The target is the antibiotic biosynthesis monooxygenase of Wenzhouxiangella sp. XN24, or possibly one domain of it.

Target sequence: MFGLLGKIIALHGKREALARVLIDGVGGMPGCLSYIVAYDLQDEDALWVTEVWENKESHEASLSVPSVQDAISEGRSLIWTFGERFETTPVGGTVSARLRKAIRKDGPGETAVPMFTPR

Starting nanobody, numbered sequentially along the chain: QVQLVESGGGLVQTGDSLRLSCAASGRTFDILAMGWFRQAPGKERELVAAINVIAGVTYYADFAKGRFTISRDNAKNMLYLRMSSLKPEDTAVYYCAALTMRVSSRGLEINDYWGQGTQVTVSS

Here is the predicted structure of the unmutated complex.
């Protein structure tokens, strides 16, 4: 299994739109075992994406899928910058059907961040 | 894959105006955002102003609001910083920066590029 954890900073006021683009564009891809978009509690413009894929190759293949490419392209006008990004090796876990229902009813958050990733 | 060259720095007096320019070349289609940073001697580099080149949305540090204006000429791949009401504390090396986002066979590539900087000195 191949895991990703990343922070994305949206343009101010655009976090909800960015989250929708990501969820709709990526969340059903072949080989995607989990795709969760969450709002940062401290920064109203930030969101986190946690991903689990069957393997790195299936994640790489998803980047060529038209719906994913469309999501990336649409996301360019909604993104301010990128935060931390980590690759992981998932070793286990579960996701319940109740989590999928809860994700579709979320509300807003808040806080500001830098535009460029630090060196 | 992106080259940035700043110009327009120099020695000016308190209260003067100055315009910095940054020429971008190379794979400029990948640019998502551009910005100006500055670094005074003995201090950390700090953001001055930035722009998302797709949406045209700008950001300014508090010290720059009302005095500095960032703008971009997309056709010429030029980034500008118009600085007015300059103060001695604005003395620094000013850097142009670009954030790129590109999809390749190896995945999503996010990179930043920096110019060599241009010196701005504001005398009292």

All structures and binding effects described here are predicted by computation, and none has been measured.

The first variant is I51D+R106F. In the binder, I51 of CDR2 grazes target M115, and R106 of CDR3 grazes target E60. The variant is predicted to lose affinity, so the starting design remains the incumbent. No reliable binding pose emerges. Placing a charge at a normally inward-facing hydrophobic position may be the problem, but the two mutations cannot be separated here.

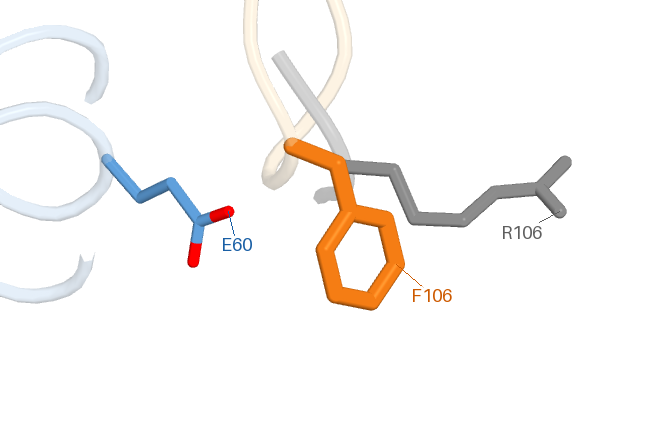
R106F is shown near target E60, with the old side chain in gray, the new one in orange and the target residue in blue. Here and below, any dashes link polar atoms that lie close in one sampled model; the text counts only contacts that most of the models share.

A98L enlarges a CDR3 alanine that lightly touches target F116. When introduced into this binder, it impairs predicted binding and is dropped. The complex cannot be modelled with confidence, perhaps because the base of the loop has no room for leucine.

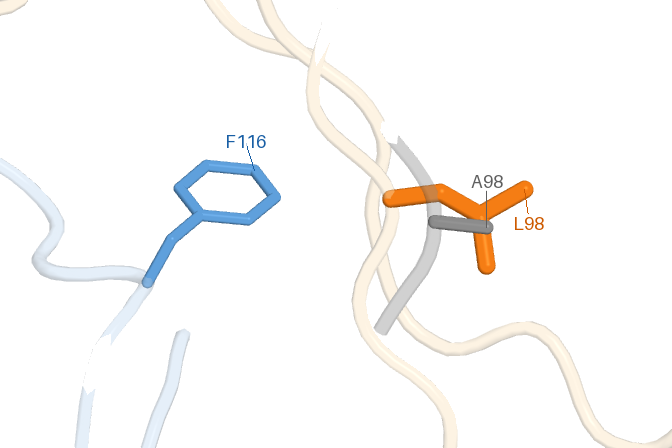
A98L is shown with target F116.

N52Q lengthens a CDR2 side chain that rests against target L11 and hydrogen-bonds to the backbone of target I79. The mutation boosts predicted affinity, and this variant becomes the incumbent. Q52 keeps those contacts, adds packing against target W80 and hydrogen-bonds to the backbone of target R76. Binder F29 also gains a backbone hydrogen bond to target R76. The extra methylene probably lets the amide reach more of the exposed backbone where the target helix ends.

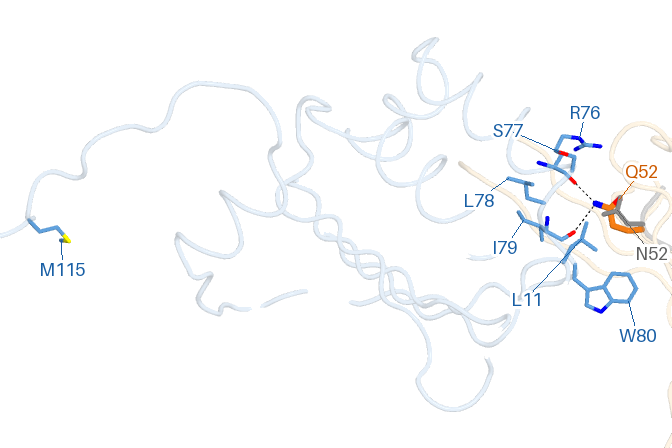
N52Q is shown among target L11, R76, S77, L78, I79, W80 and M115.

I31D+A55Y changes I31 in CDR1, which brushes target R76, and A55 in CDR2, which brushes target L11 and S77. The variant is predicted to lose much of its affinity and is set aside. It has no dependable pose. Tyrosine may crowd the CDR2 turn, or aspartate may unsettle CDR1 despite the positive charge nearby on the target.

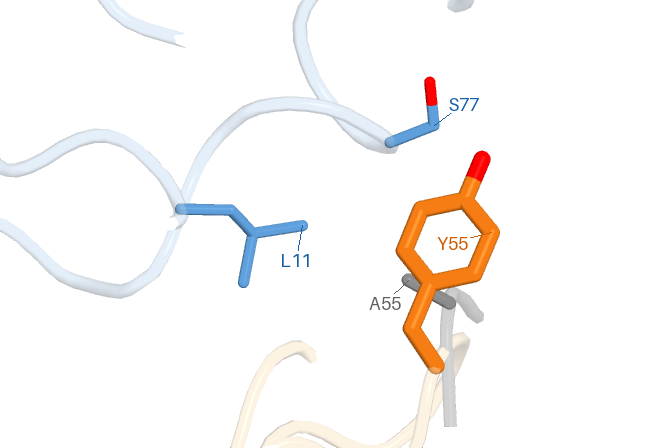
A55Y is shown with target L11 and S77.

I54S replaces a CDR2 isoleucine that lies against target R76 and S77. In this binder it impairs computed binding, so I54 stays. Serine makes only faint contact with either residue, which suggests that the larger, nonpolar side chain is needed to cover this end of the helix.

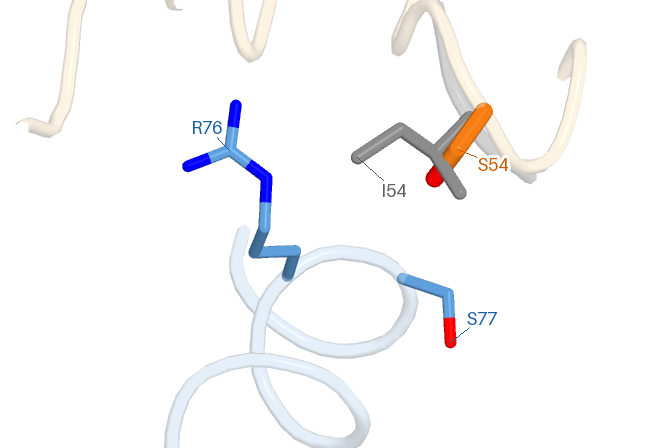
I54S is shown with target R76 and S77, with the old binder superposed on the new pose.

D30S+S105Y alters two residues at the rim of the interface: D30 in CDR1 just reaches target R76, and S105 in CDR3 just reaches target E60. The pair severely compromises predicted affinity and is not kept. No trustworthy pose results. Losing a negative charge near the arginine and pushing a large ring toward the target helix are both possible causes.

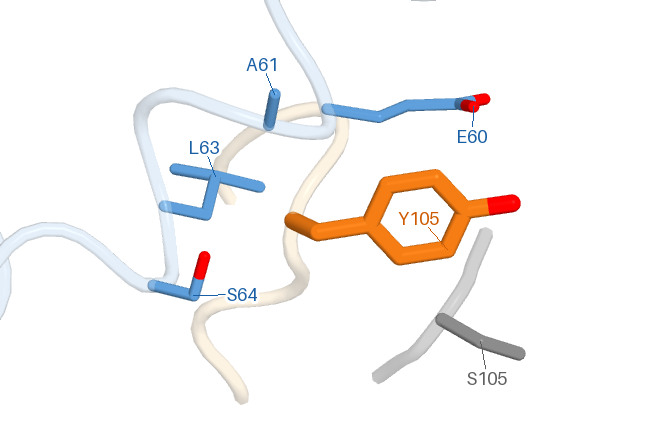
S105Y is shown with target E60, A61, L63 and S64, with the variant superposed on the earlier design's pose.

L108G removes a CDR3 side chain that only skims target L63. The variant suffers a large loss of predicted affinity, and L108 is retained. Its placement on the target is uncertain. So slight a contact does not explain the loss, but leucine may support the fold of CDR3, which a flexible glycine would loosen.

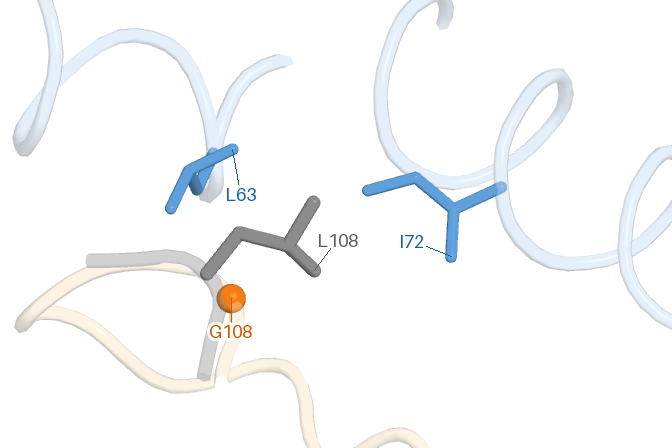
L108G is shown with target L63 and I72.

F29L changes a CDR1 residue whose backbone hydrogen-bonds to target R76. When introduced into the incumbent, it has no clear effect on predicted binding and is not adopted. L29 keeps only a marginal contact with the arginine, so neither the ring nor that hydrogen bond seems essential here.

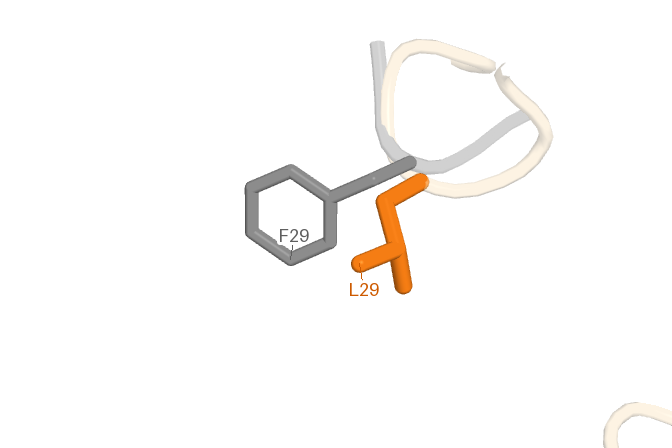
F29L is shown with no target residue close enough to be drawn.

D30G+V57R replaces D30 in CDR1, at the edge of target R76, and V57 in CDR2, which sits against target L11. These mutations greatly compromise modelled affinity and are discarded. No convincing pose is found. A long, charged arginine is plausibly a poor partner for the target leucine. However, both variants lacking D30 fare badly, so the aspartate may matter too.

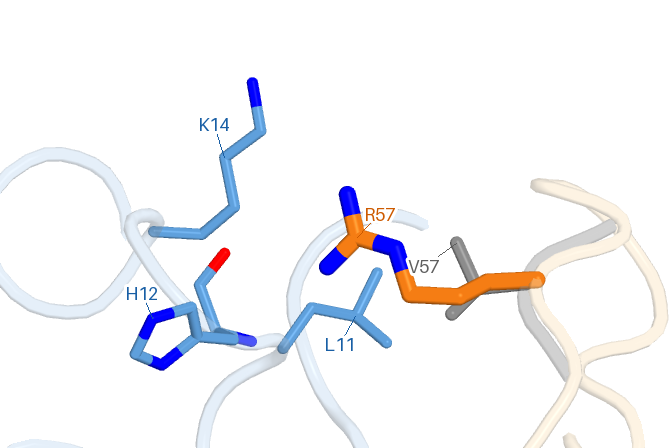
V57R is shown with target L11, H12 and K14, with the variant overlaid on the earlier design's pose.

I51M revisits a CDR2 position that, in the incumbent, grazes target W80. The variant is predicted to keep about the same affinity, and the incumbent stands. Methionine touches the tryptophan just as lightly. Together with I51D+R106F, this is consistent with a position that needs hydrophobic character more than a particular shape.

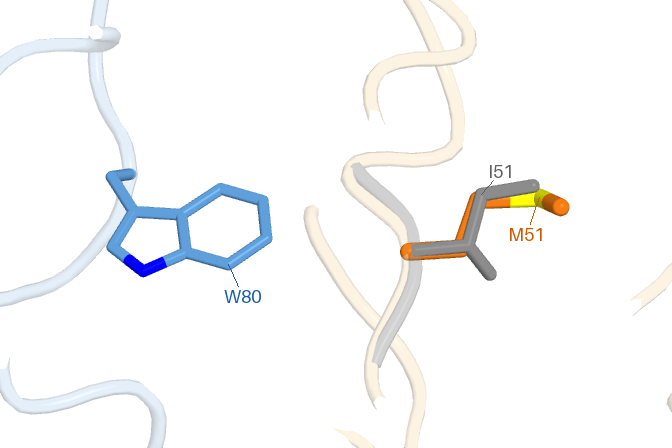
I51M is shown with target W80, with the old binder overlaid on the new pose.

M101F changes a CDR3 methionine that packs against target R76 and F82 and hydrogen-bonds through its own backbone to that arginine. In this binder it improves predicted binding, making N52Q+M101F the incumbent. F101 preserves these interactions and also reaches target I72. A broad, rigid ring probably fills the nonpolar space between the target's helix and strand better than a flexible methionine does.

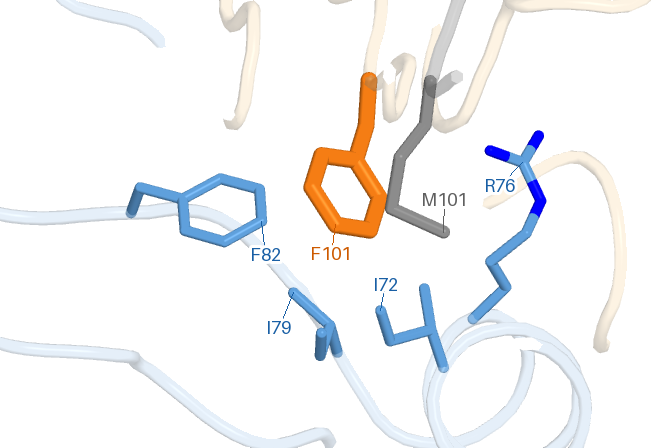
M101F is shown among target I72, R76, I79 and F82.

Y59H+S105N exchanges Y59 in CDR2, which leans on target W80, and S105 in CDR3, which brushes target E60. The mutations spare predicted affinity but are not carried forward. H59 still lies against the tryptophan, and N105 remains peripheral. A smaller ring appears to suffice at position 59, and a modest polar side chain seems acceptable at 105.

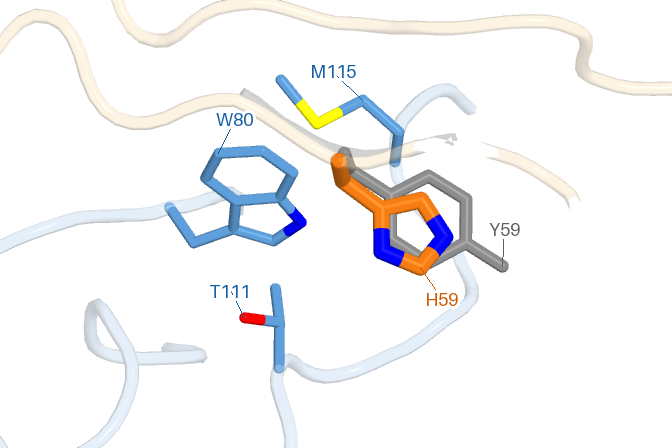
Y59H is shown with target W80, T111 and M115.

R106S removes the positive charge from a CDR3 residue in slight contact with target E60. The variant keeps its computed affinity, leaving the incumbent in place. Serine is similarly marginal, while binder A33 picks up packing against target M115 and binder A97 against target F116. Any attraction between the arginine and glutamate probably contributes little.

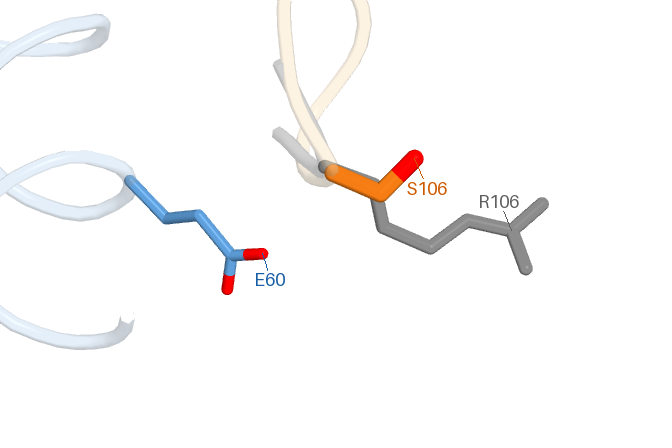
R106S is shown with target E60.

A33P puts proline at a CDR1 position that lightly touches target W80. When introduced into the incumbent, it strongly impairs predicted binding, and the variant is dropped. There is no reliable pose to inspect. Proline restricts the backbone and removes an amide hydrogen, which CDR1 in its present sequence may not accommodate.

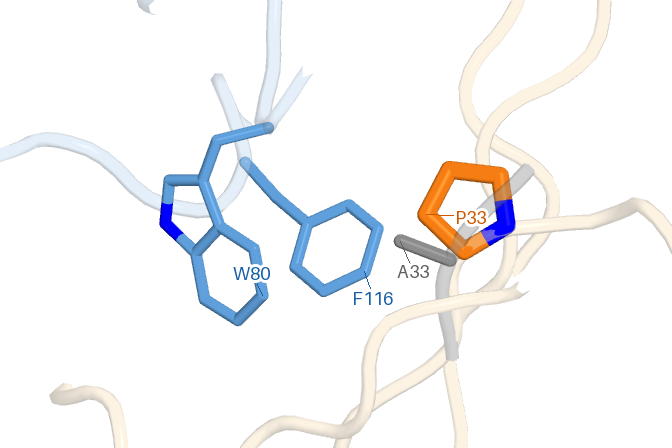
A33P is shown with target W80 and F116, with the variant superposed on the earlier design's pose.

A97L enlarges a residue at the start of CDR3 that has no consistent target contact in the incumbent. The mutation spares modelled affinity and is not adopted. Leucine likewise finds no lasting partner on the target, so the added bulk seems tolerated but unused.

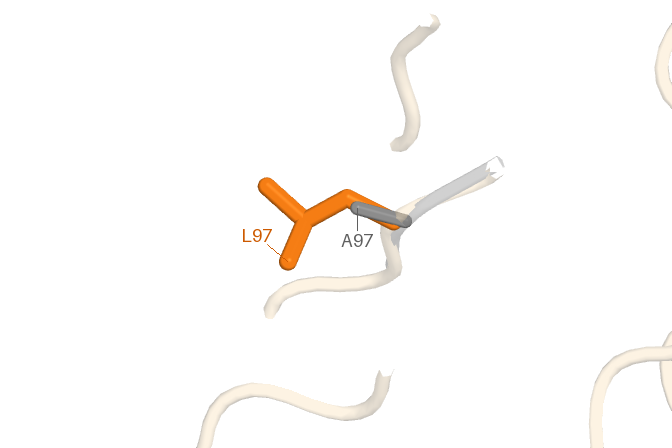
A97L is shown with no target residue near enough to appear.

F29S+A33P combines two CDR1 mutations. F29 hydrogen-bonds through its backbone to target R76, and A33 grazes target W80. The variant gains predicted affinity and becomes the incumbent. S29 keeps the backbone hydrogen bond and P33 packs against target F116, while binder L99 loses its packing against target T81. Since A33P alone is very damaging in the same background, its effect evidently depends on position 29. A small serine may free the loop to settle around the proline. F29S is not tested alone, so the gain belongs to the pair.

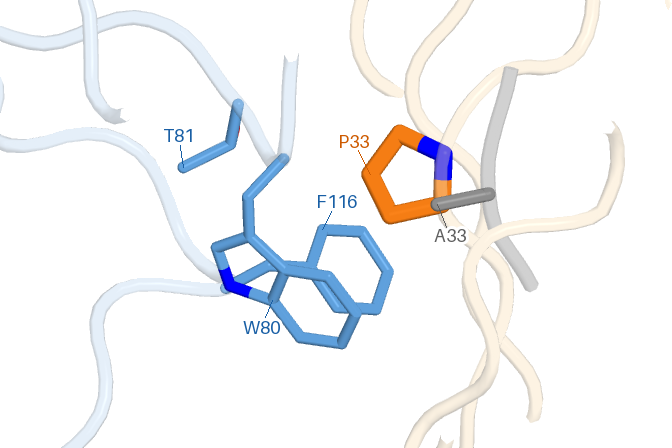
A33P is shown with target W80, T81 and F116.

L99S replaces a CDR3 leucine that rests on target F116. In this binder it impairs predicted binding, so L99 stays. Serine loses the phenylalanine contact and only brushes target T81. The likely cost is the loss of nonpolar surface against the aromatic ring.

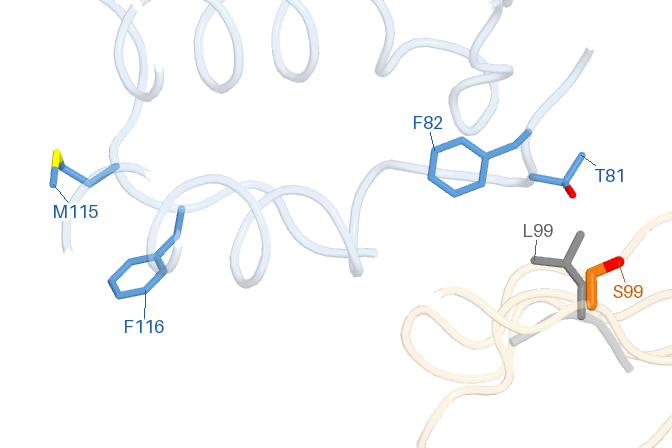
L99S is shown with target T81, F82, M115 and F116.

A50M lengthens a CDR2 residue nestled against target W80 and F116. The mutation compromises computed affinity and is rejected. M50 keeps both partners and adds target P114, so the contacts alone do not explain the result. Methionine may be too large to let the surrounding surfaces fit closely.

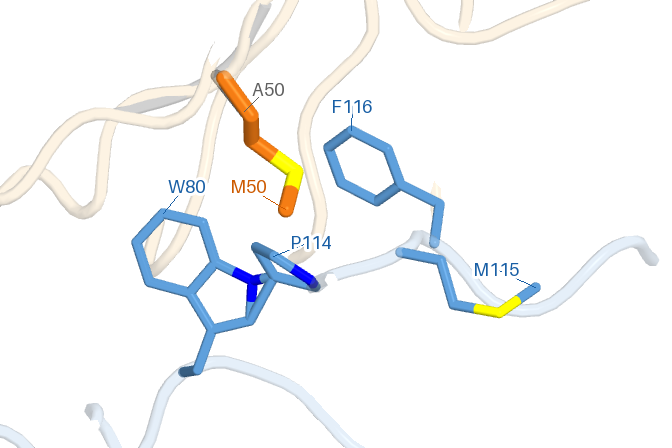
A50M is shown with target W80, P114, M115 and F116.

The best design overall is F29S+A33P+N52Q+M101F. It is predicted to bind far better than the starting nanobody, and its interface is modelled with moderate confidence.

Final sequence: QVQLVESGGGLVQTGDSLRLSCAASGRTSDILPMGWFRQAPGKERELVAAIQVIAGVTYYADFAKGRFTISRDNAKNMLYLRMSSLKPEDTAVYYCAALTFRVSSRGLEINDYWGQGTQVTVSS

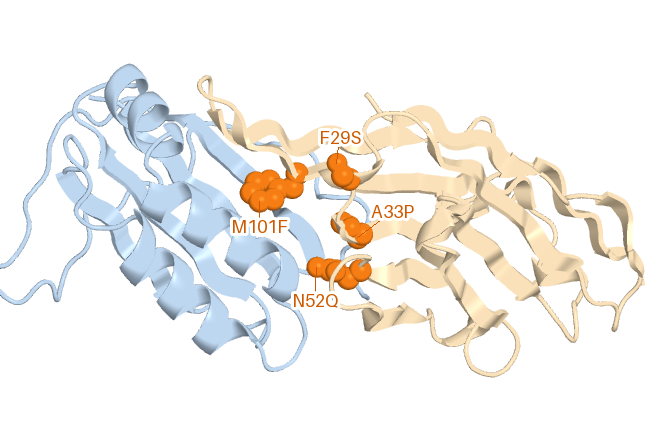
The whole final complex is shown with the target in pale blue, the binder in pale orange and the side chains that differ from the start as orange spheres.

The predictions favor a binder that grips the helix end around target R76 and the neighboring strand at target W80 and F82. Binder position 52 does better with glutamine, whose amide reaches exposed target backbone, and position 101 with an aromatic ring against target I72, R76 and F82. Position 54 prefers nonpolar bulk against target R76 and S77, while the backbones of binder residues 29 and 101 hydrogen-bond to that arginine. Nearby, binder V57 covers target L11, and either tyrosine or histidine at position 59 can meet target W80.

Around target F116, the predictions favor close-fitting hydrophobic residues: leucine at binder position 99 and a small alanine at 50, alongside framework F37 and L47. Proline at 33 joins this patch, but is favored only in combination with serine at 29.

The changes to avoid in the binder, by these predictions, are serine at 54 or 99, added bulk at 50 or 98, and glycine at 108. I51D+R106F, I31D+A55Y, D30S+S105Y and D30G+V57R are also disfavored, though only as pairs. Light contact with the target does not make a position safe to change, probably because some of these residues hold the binding loops in shape.